# Tuning a minibinder against a sigma factor domain protein

The target is an Actinomycetota protein containing an RNA polymerase sigma factor 70 region 4 type 2 domain; the sequence here may be only part of it. The site combines an arginine-rich helix, exposed loops and a largely hydrophobic helical surface.

Target sequence: MRSDRAFDAFVRDAEPRLRRALLGAVGVDRVDDAVAEALGYAYEHRARLDEMANPVGYLFRVGQSRTRQRKPLRLFRSDEPVHIPDVEPRLIGALQELPDTQRIAVWLAHGCGWPHAEIADVLDVSPSTVATHVSRGLQRLRTELGVTDAHH

Starting binder, 72 residues: MDEKFERLLSLAPDPDSILAFMGYLILKAIFPDKDVKLPGRFKGFTEEEVEAFFDFSPEEIEERVKKFKEKR

A model of the two together, with the target as the first chain:
């Protein structure tokens, strides 16, 4: 059985990975709450997590499921102008318009570097279905962002 | 810990910084044949340095930096 210090270290080390992953799934306005829900669950159900092969993936699902239903997804804070320098200004909107599964698959695969097998477990699909979601998501983003205004 | 590392630590927990870096990585995946540039807020860092900071807690980053300096 894992010691309290080892478990505290696990939770501390999981937080940045969970925050990075959850941002794409629940958005800027919800990510803090989603991380708090996931970490609260981890502290309450430590023994169950100790038995899992992919506890971070499970905690991602906990955080995602408990916060997703309340507000429209926003990948940028709703009370600020969109002005992240050096980022394609249309990328955030294009990501928000993807179907949830495609957005999450692209975000986890390319934004977070998760292996397809772990993404498949999180989304409850096959790894080949994850590959399809990633491919379709990237193609939709390429189509949206590859089109330039012909007048410029 | 040097000034470069302290500046990166100040950026890591910020959602805007996370979005900027994740967006950069996704743009590279969208356009693999283009020279997509690292966002200016990460000036002075390599992509690999920035990615490490977003995968690790501040405490873990400090421990890794300490071990690196011990080998010098």
């Amino acid at each position: 059985m894992r010691s309290d210090r080892a478990f505290d270290a696990f939770v501390r080390d999981a937080e940045p990975r969970l925050r990075r992953a959850l941002l794409g799934a629940v958005g800027v306005d919800r990510v803090d709450d989603a991380v708090a829900e996931a970490l609260g669950y981890a502290y309450e159900h430590r023994a169950r997590l100790d038995e899992m092969a992919n506890p971070v993936g499970y905690l991602f699902r906990v955080g995602q499921s408990r916060t997703r239903q309340r507000k429209p997804l926003r990948l940028f804070r709703s009370d600020e102008p969109v002005h992240i320098p050096d980022v394609e200004p249309r990328l955030i909107g294009a990501l928000q318009e993807l179907p949830d599964t495609q957005r999450i698959a692209v975000w986890l695969a390319h934004g977070c570097g998760w292996p397809h097998a772990e993404i498949a477990d999180v989304l409850d699909v096959s790894p080949s279905t994850v590959a399809t979601h990633v491919s379709r998501g990237l193609q939709r983003l390429r189509t949206e962002l590859g089109v330039t205004d012909a007048h410029h | 810990m040097d000034e470069k590392f302290e500046r990166l630590l100040s950026l890591a927990p910020d959602p805007d910084s996370i979005l900027a870096f994740m967006g950069y990585l996704i743009l590279k995946a969208i356009f693999p044949d283009k020279d997509v540039k690292l966002p200016g807020r990460f000036k002075g860092f390599t992509e690999e340095e920035v990615e490490a900071f977003f995968d690790f807690s501040p405490e873990e980053i400090e421990e890794r930096v300490k071990k690196f300096k011990e080998k010098r």

The binder lays its second helix across target residues L23, F76, W107 and G111, while its third helix meets target R20. All structures and mutation effects here are computed, not measured. Each step mutates the template, meaning the best design so far.

## Step 1

What happens with D16→N in helix 2, D55→N in helix 3 and P58→L in helix 4?

Result: The design is predicted to bind better and becomes the template. The asparagines give up salt bridges to target R77 and R20, respectively, but N16 also removes a negative charge near target E80. Binder L58 gains a backbone hydrogen bond with target E15 and rests against R19, where proline had no steady contact. Relieved repulsion and new contacts may both help, though no mutation is tested alone.

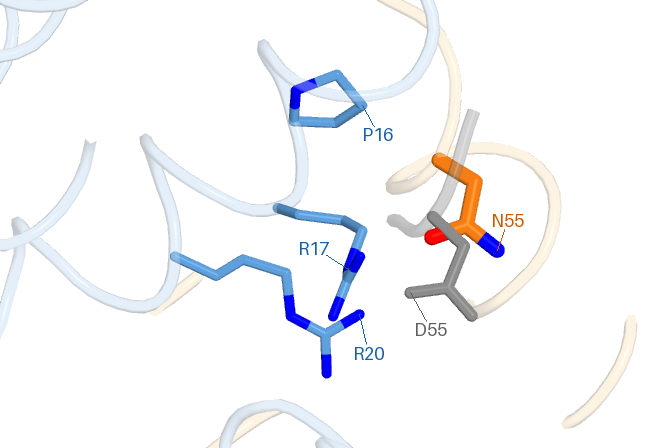
Binder D55→N, with the old side chain gray, the new one orange, and target P16, R17 and R20 blue. Each close-up shows one of several predicted models, with close polar atoms joined by dashes; the text follows the consensus of the predictions, so the two can differ.

## Step 2

How does the binder respond to M22→N in helix 2 and F56→L in a loop?

Result: Computed binding goes up, and both mutations are carried forward. Like methionine, N22 lies against target R20, W107 and G111, but its amide adds a hydrogen bond to R20. Binder residue 56 only grazes target P16 either way. The hydrogen bond is a plausible cause, but the mutations are not separated.

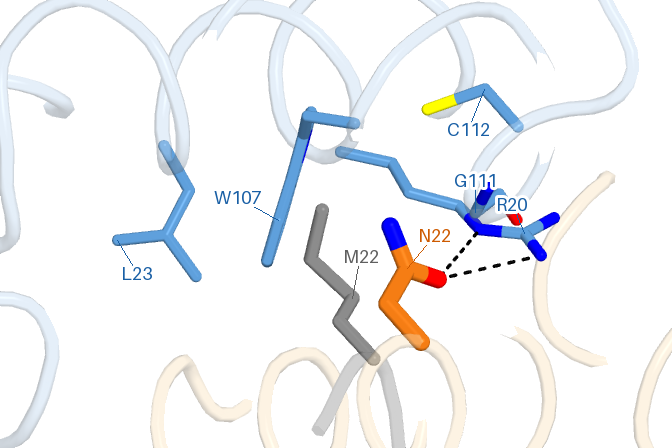
Binder M22→N among target R20, L23, W107, G111 and C112.

## Step 3

What about L19→K and I26→F in helix 2, with E60→D in helix 4?

Result: This is expected to be a far weaker binder, so the template stays. Binder L19 sits among target L75, F76, I92 and W107; lysine keeps only F76 of these and picks up I84. Binder F26 extends its reach to target L91 and G111, and D60 gains a salt bridge to target R12 while remaining near the like charge of D13. A charge in hydrophobic surroundings is the likeliest problem, although the bulky ring could contribute.

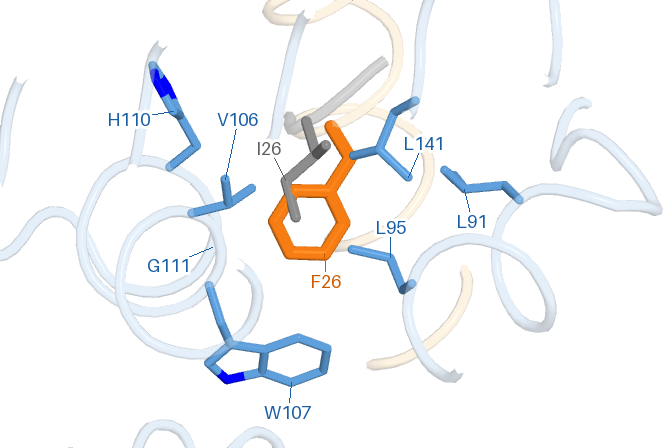
Binder I26→F with target residues including L91, L95, V106, W107 and H110.

## Step 4

What follows from D33→G in a loop and V65→I in helix 4?

Result: Computed binding is about unchanged, and neither is kept. Neither position holds a steady contact with the target before or after, which probably explains the indifference.

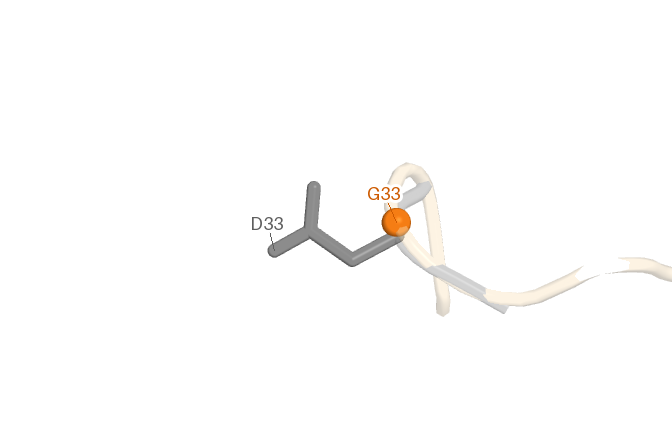
Binder D33→G, with no target residue near enough to draw.

## Step 5

What does an aromatic ring do in the loop before helix 4, through S57→Y?

Result: The variant is predicted to bind about as well, and the template stands. Serine touches target R12, while tyrosine also covers E15 and P16. Touching more of the target does not necessarily improve the prediction.

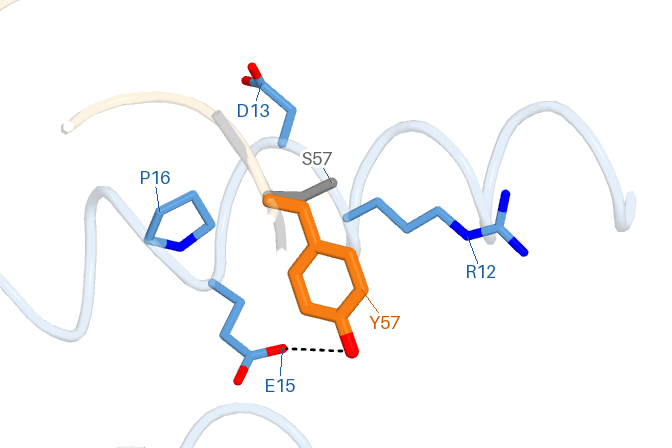
Binder S57→Y beside target R12, D13, E15 and P16.

## Step 6

Suppose one leucine shrinks and another grows: how do L25→A and L58→Y fare?

Result: The pair is predicted to weaken binding and is dropped. Binder L25, in helix 2, rests on target G111, whereas alanine hardly reaches it. Glycine has no side chain, so its partner probably must supply the bulk. Binder Y58 leans on target R12, and the salt bridge from binder E51 to target R20 disappears. Either mutation could be responsible.

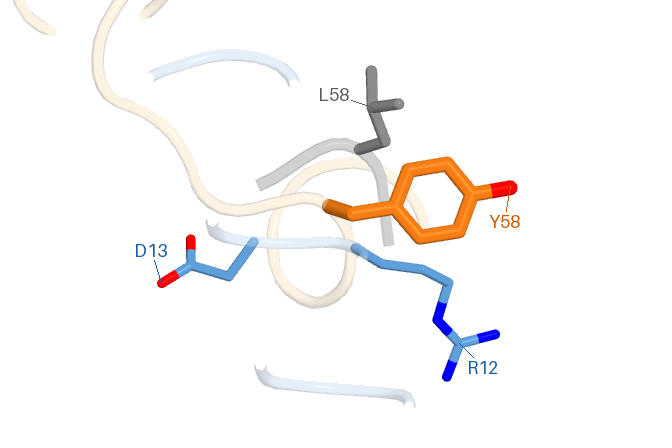
Binder L58→Y near target R12 and D13, with the old binder overlaid on the new pose.

## Step 7

What does L25→Q do on its own?

Result: Computed binding goes down, so leucine stays. Glutamine trades the packing against target G111 for a hydrogen bond to R20. Farther along the helix, binder P15 and N16 lose contacts with the target loop at F76 and R77. The new polar bond apparently does not repay these losses.

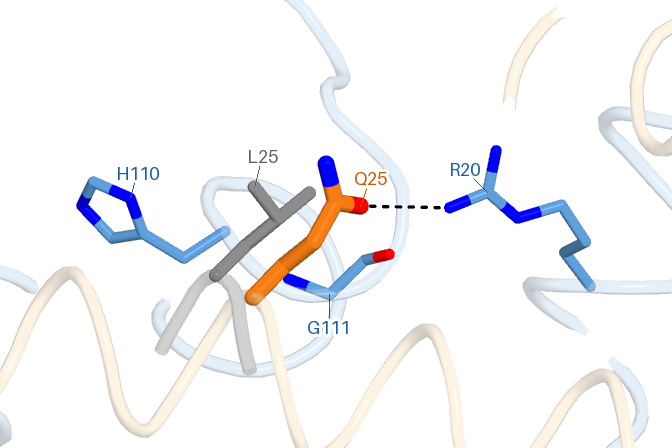
Binder L25→Q with target R20, H110 and G111.

## Step 8

And if L25→Q comes with F53→V in helix 3?

Result: Predicted binding is roughly level with the template, which is retained. Here Q25 only brushes target R20, H110 and G111, and binder residue 53 has no steady target contact in either form. The contacts do not explain why the pair fares better than glutamine alone, but leucine is evidently not indispensable.

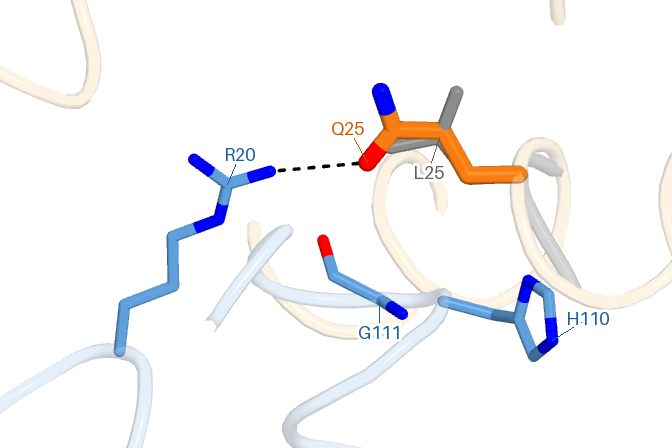
Binder L25→Q in the double mutant, near target R20, H110 and G111.

## Step 9

What comes of giving a loop glycine a side chain, with G40→S?

Result: There is little change in computed binding, and glycine remains. Serine preserves the backbone hydrogen bond to target D86 and adds one through its hydroxyl. Such a bond may simply replace one with water.

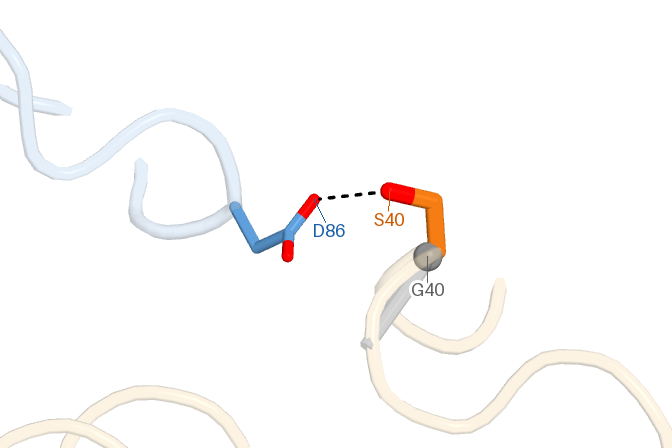
Binder G40→S next to target D86.

## Step 10

Where do N22→S and A29→T in helix 2, plus the loop mutation P39→G, lead?

Result: The variant is expected to be a comparable binder and is not adopted. S22 still hydrogen-bonds to target R20 and also bonds to the backbone of G111. T29 lies against target H110 and L138 as alanine does, and residue 39 stays at the fringe of target D86. Each replacement seems able to do its predecessor's job.

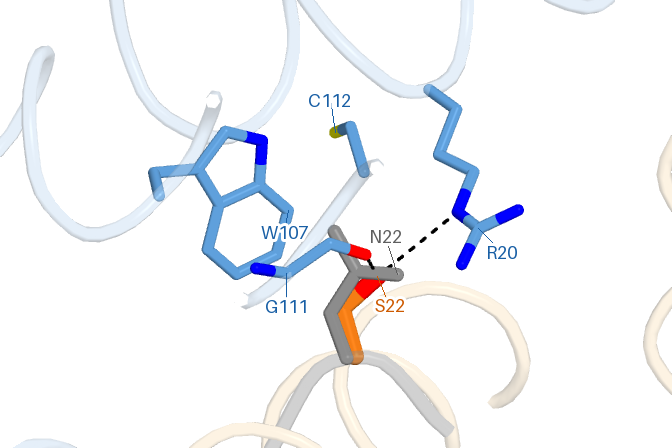
Binder N22→S among target R20, W107, G111 and C112.

## Step 11

How does the complex take I26→L together with the loop mutations G40→H and R41→Y?

Result: The set is predicted to destabilize the complex and is discarded. Binder I26 touches target L95, V106, W107 and H110, but leucine keeps only L95. Both loop positions retain their backbone hydrogen bonds to target D86, while binder P15 and N16 lose contacts at target F76 and R77. Leucine matches isoleucine in size but branches differently, so shape may matter here, though the loop mutations cannot be excluded.

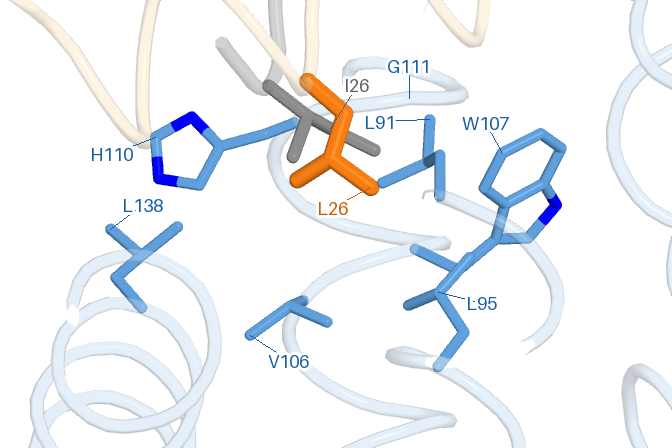
Binder I26→L with target residues including L95, V106, W107 and H110.

## Step 12

What is the effect of two alanines, L19→A and E59→A?

Result: Computed binding holds about steady, and the template is unchanged. A19 only skims the target's hydrophobic cluster around F76 and W107, and A59, in helix 4, loses a salt bridge to target R12. The contacts do not explain why these losses cost so little.

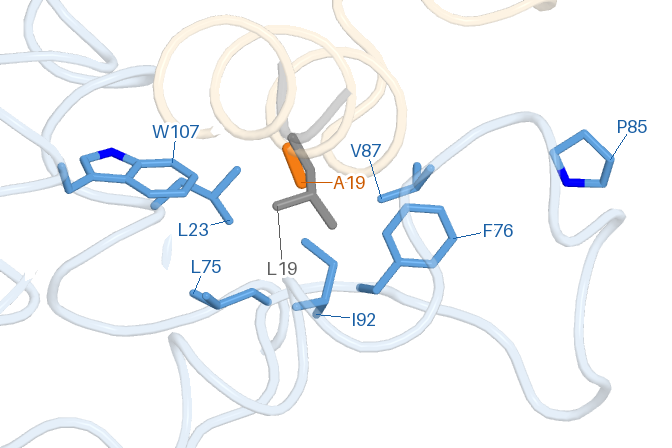
Binder L19→A facing target residues including L75, F76, I92 and W107.

## Step 13

What do the loop mutations F31→Y and L56→V bring?

Result: The design is predicted to bind much as before, so neither is carried forward. Y31 keeps the ring against target L145 and adds V147, while residue 56 still scarcely meets target P16. Both swaps largely preserve the local chemistry, which may be why they are tolerated.

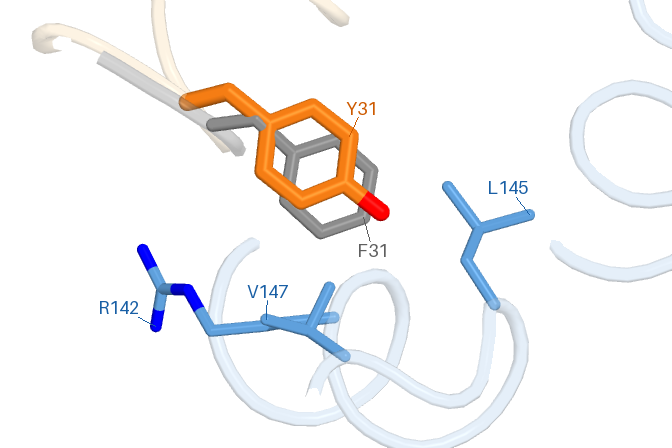
Binder F31→Y beside target R142, L145 and V147.

## Step 14

What if a ring in helix 3 becomes a flexible chain, through F54→M?

Result: The mutation is predicted to strengthen binding and joins the template. Phenylalanine presses against target R20, whereas methionine makes only glancing contact with P16 and R20. Elsewhere, binder K34 gains a salt bridge to target D149, and binder L58 a backbone hydrogen bond with target E15. Methionine may let the binder settle more comfortably, since its own contacts do not account for the gain.

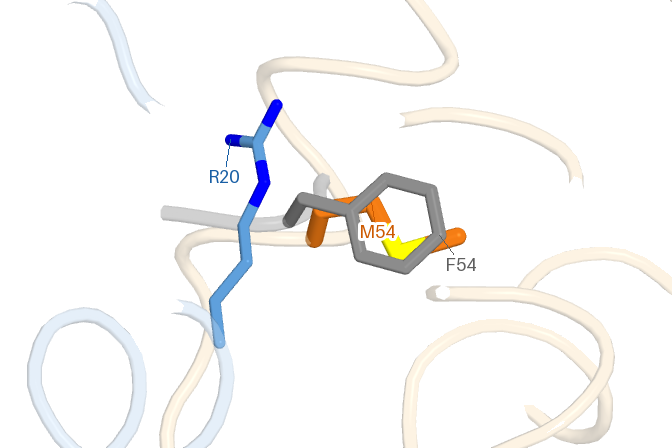
Binder F54→M next to target R20.

## Step 15

How do L25→S, N55→M and S57→Q play out together?

Result: Computed binding falls steeply, and all three are rejected. S25 no longer covers target G111, and binder L19 loses target L75 and F76 while meeting L23 and V82. M55 reaches target R17 and Q57 hydrogen-bonds to target E15, apparently without compensating. The pattern suggests that helix 2 shifts, although no single mutation can be blamed.

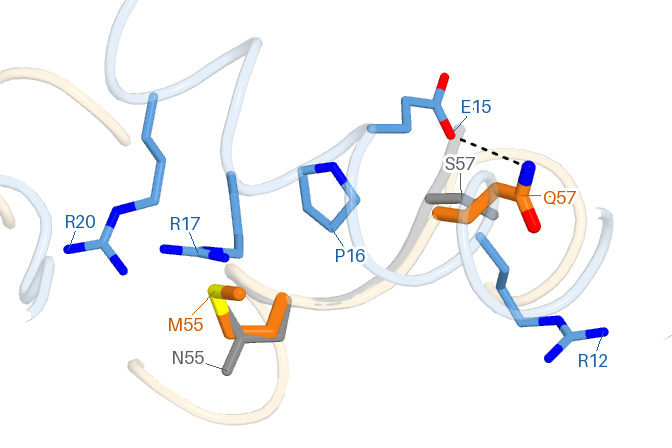
Binder S57→Q and N55→M with target R12, E15, P16, R17 and R20.

## Step 16

What happens with L19→Q alone?

Result: The variant is predicted to bind far worse, and the template keeps leucine. No reliable placement on the target emerges, so glutamine's contacts cannot be read. Leucine's target partners, L75, F76, I92 and W107, offer an amide little to bond with. Since the alanine variant is tolerated and the lysine variant is not, polarity seems more costly here than lost bulk.

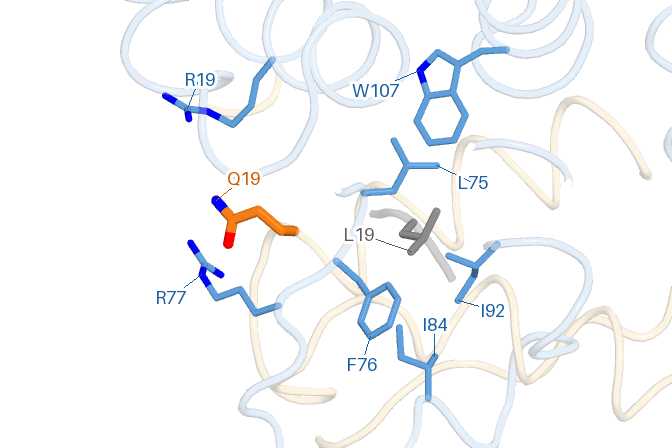
Binder L19→Q overlaid on the earlier design's pose, near target residues including L75, F76, I92 and W107.

## The resulting design

The best design comes from step 14 and is predicted to bind far better than the start. It carries D16→N, M22→N, F54→M, D55→N, F56→L and P58→L.

Final sequence: MDEKFERLLSLAPDPNSILAFNGYLILKAIFPDKDVKLPGRFKGFTEEEVEAFMNLSLEEIEERVKKFKEKR

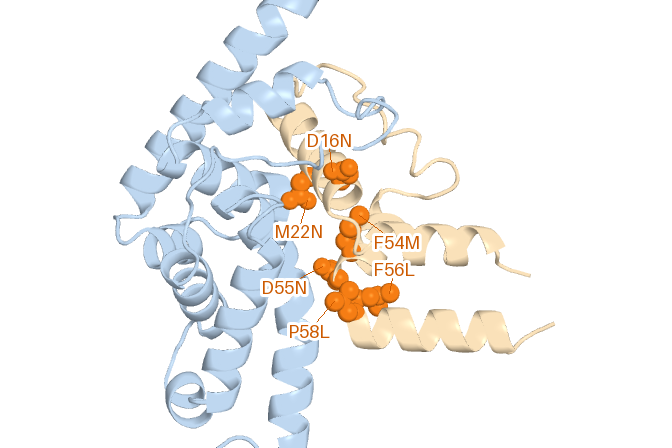
The final complex, with the target pale blue, the binder pale orange and the side chains that differ from the start as orange spheres.

## What does this target want?

The predictions favor a mostly hydrophobic face on binder helix 2. Position 19 should be nonpolar against target F76, I92 and W107. Isoleucine is the best-supported choice at 26, although its alternatives appear only alongside other mutations. Leucine is the safest cover for target G111 at 25, where smaller or polar residues usually accompany weaker predicted binding. Binder I18, A29, I30 and F31 extend this face.

Around it, the predictions favor designs with a small hydrogen-bonding residue at 22 facing target R20, neutral amides at 16 and 55, methionine at 54 and leucine at 58. Binder positions 40 and 41 hold target D86 through backbone hydrogen bonds.

Above all, the predictions argue against a polar or charged side chain at 19. They also give no reason to trade helix 2 packing for extra contacts at the rim, since those added at 31, 40 and 57 bring no clear computed gain.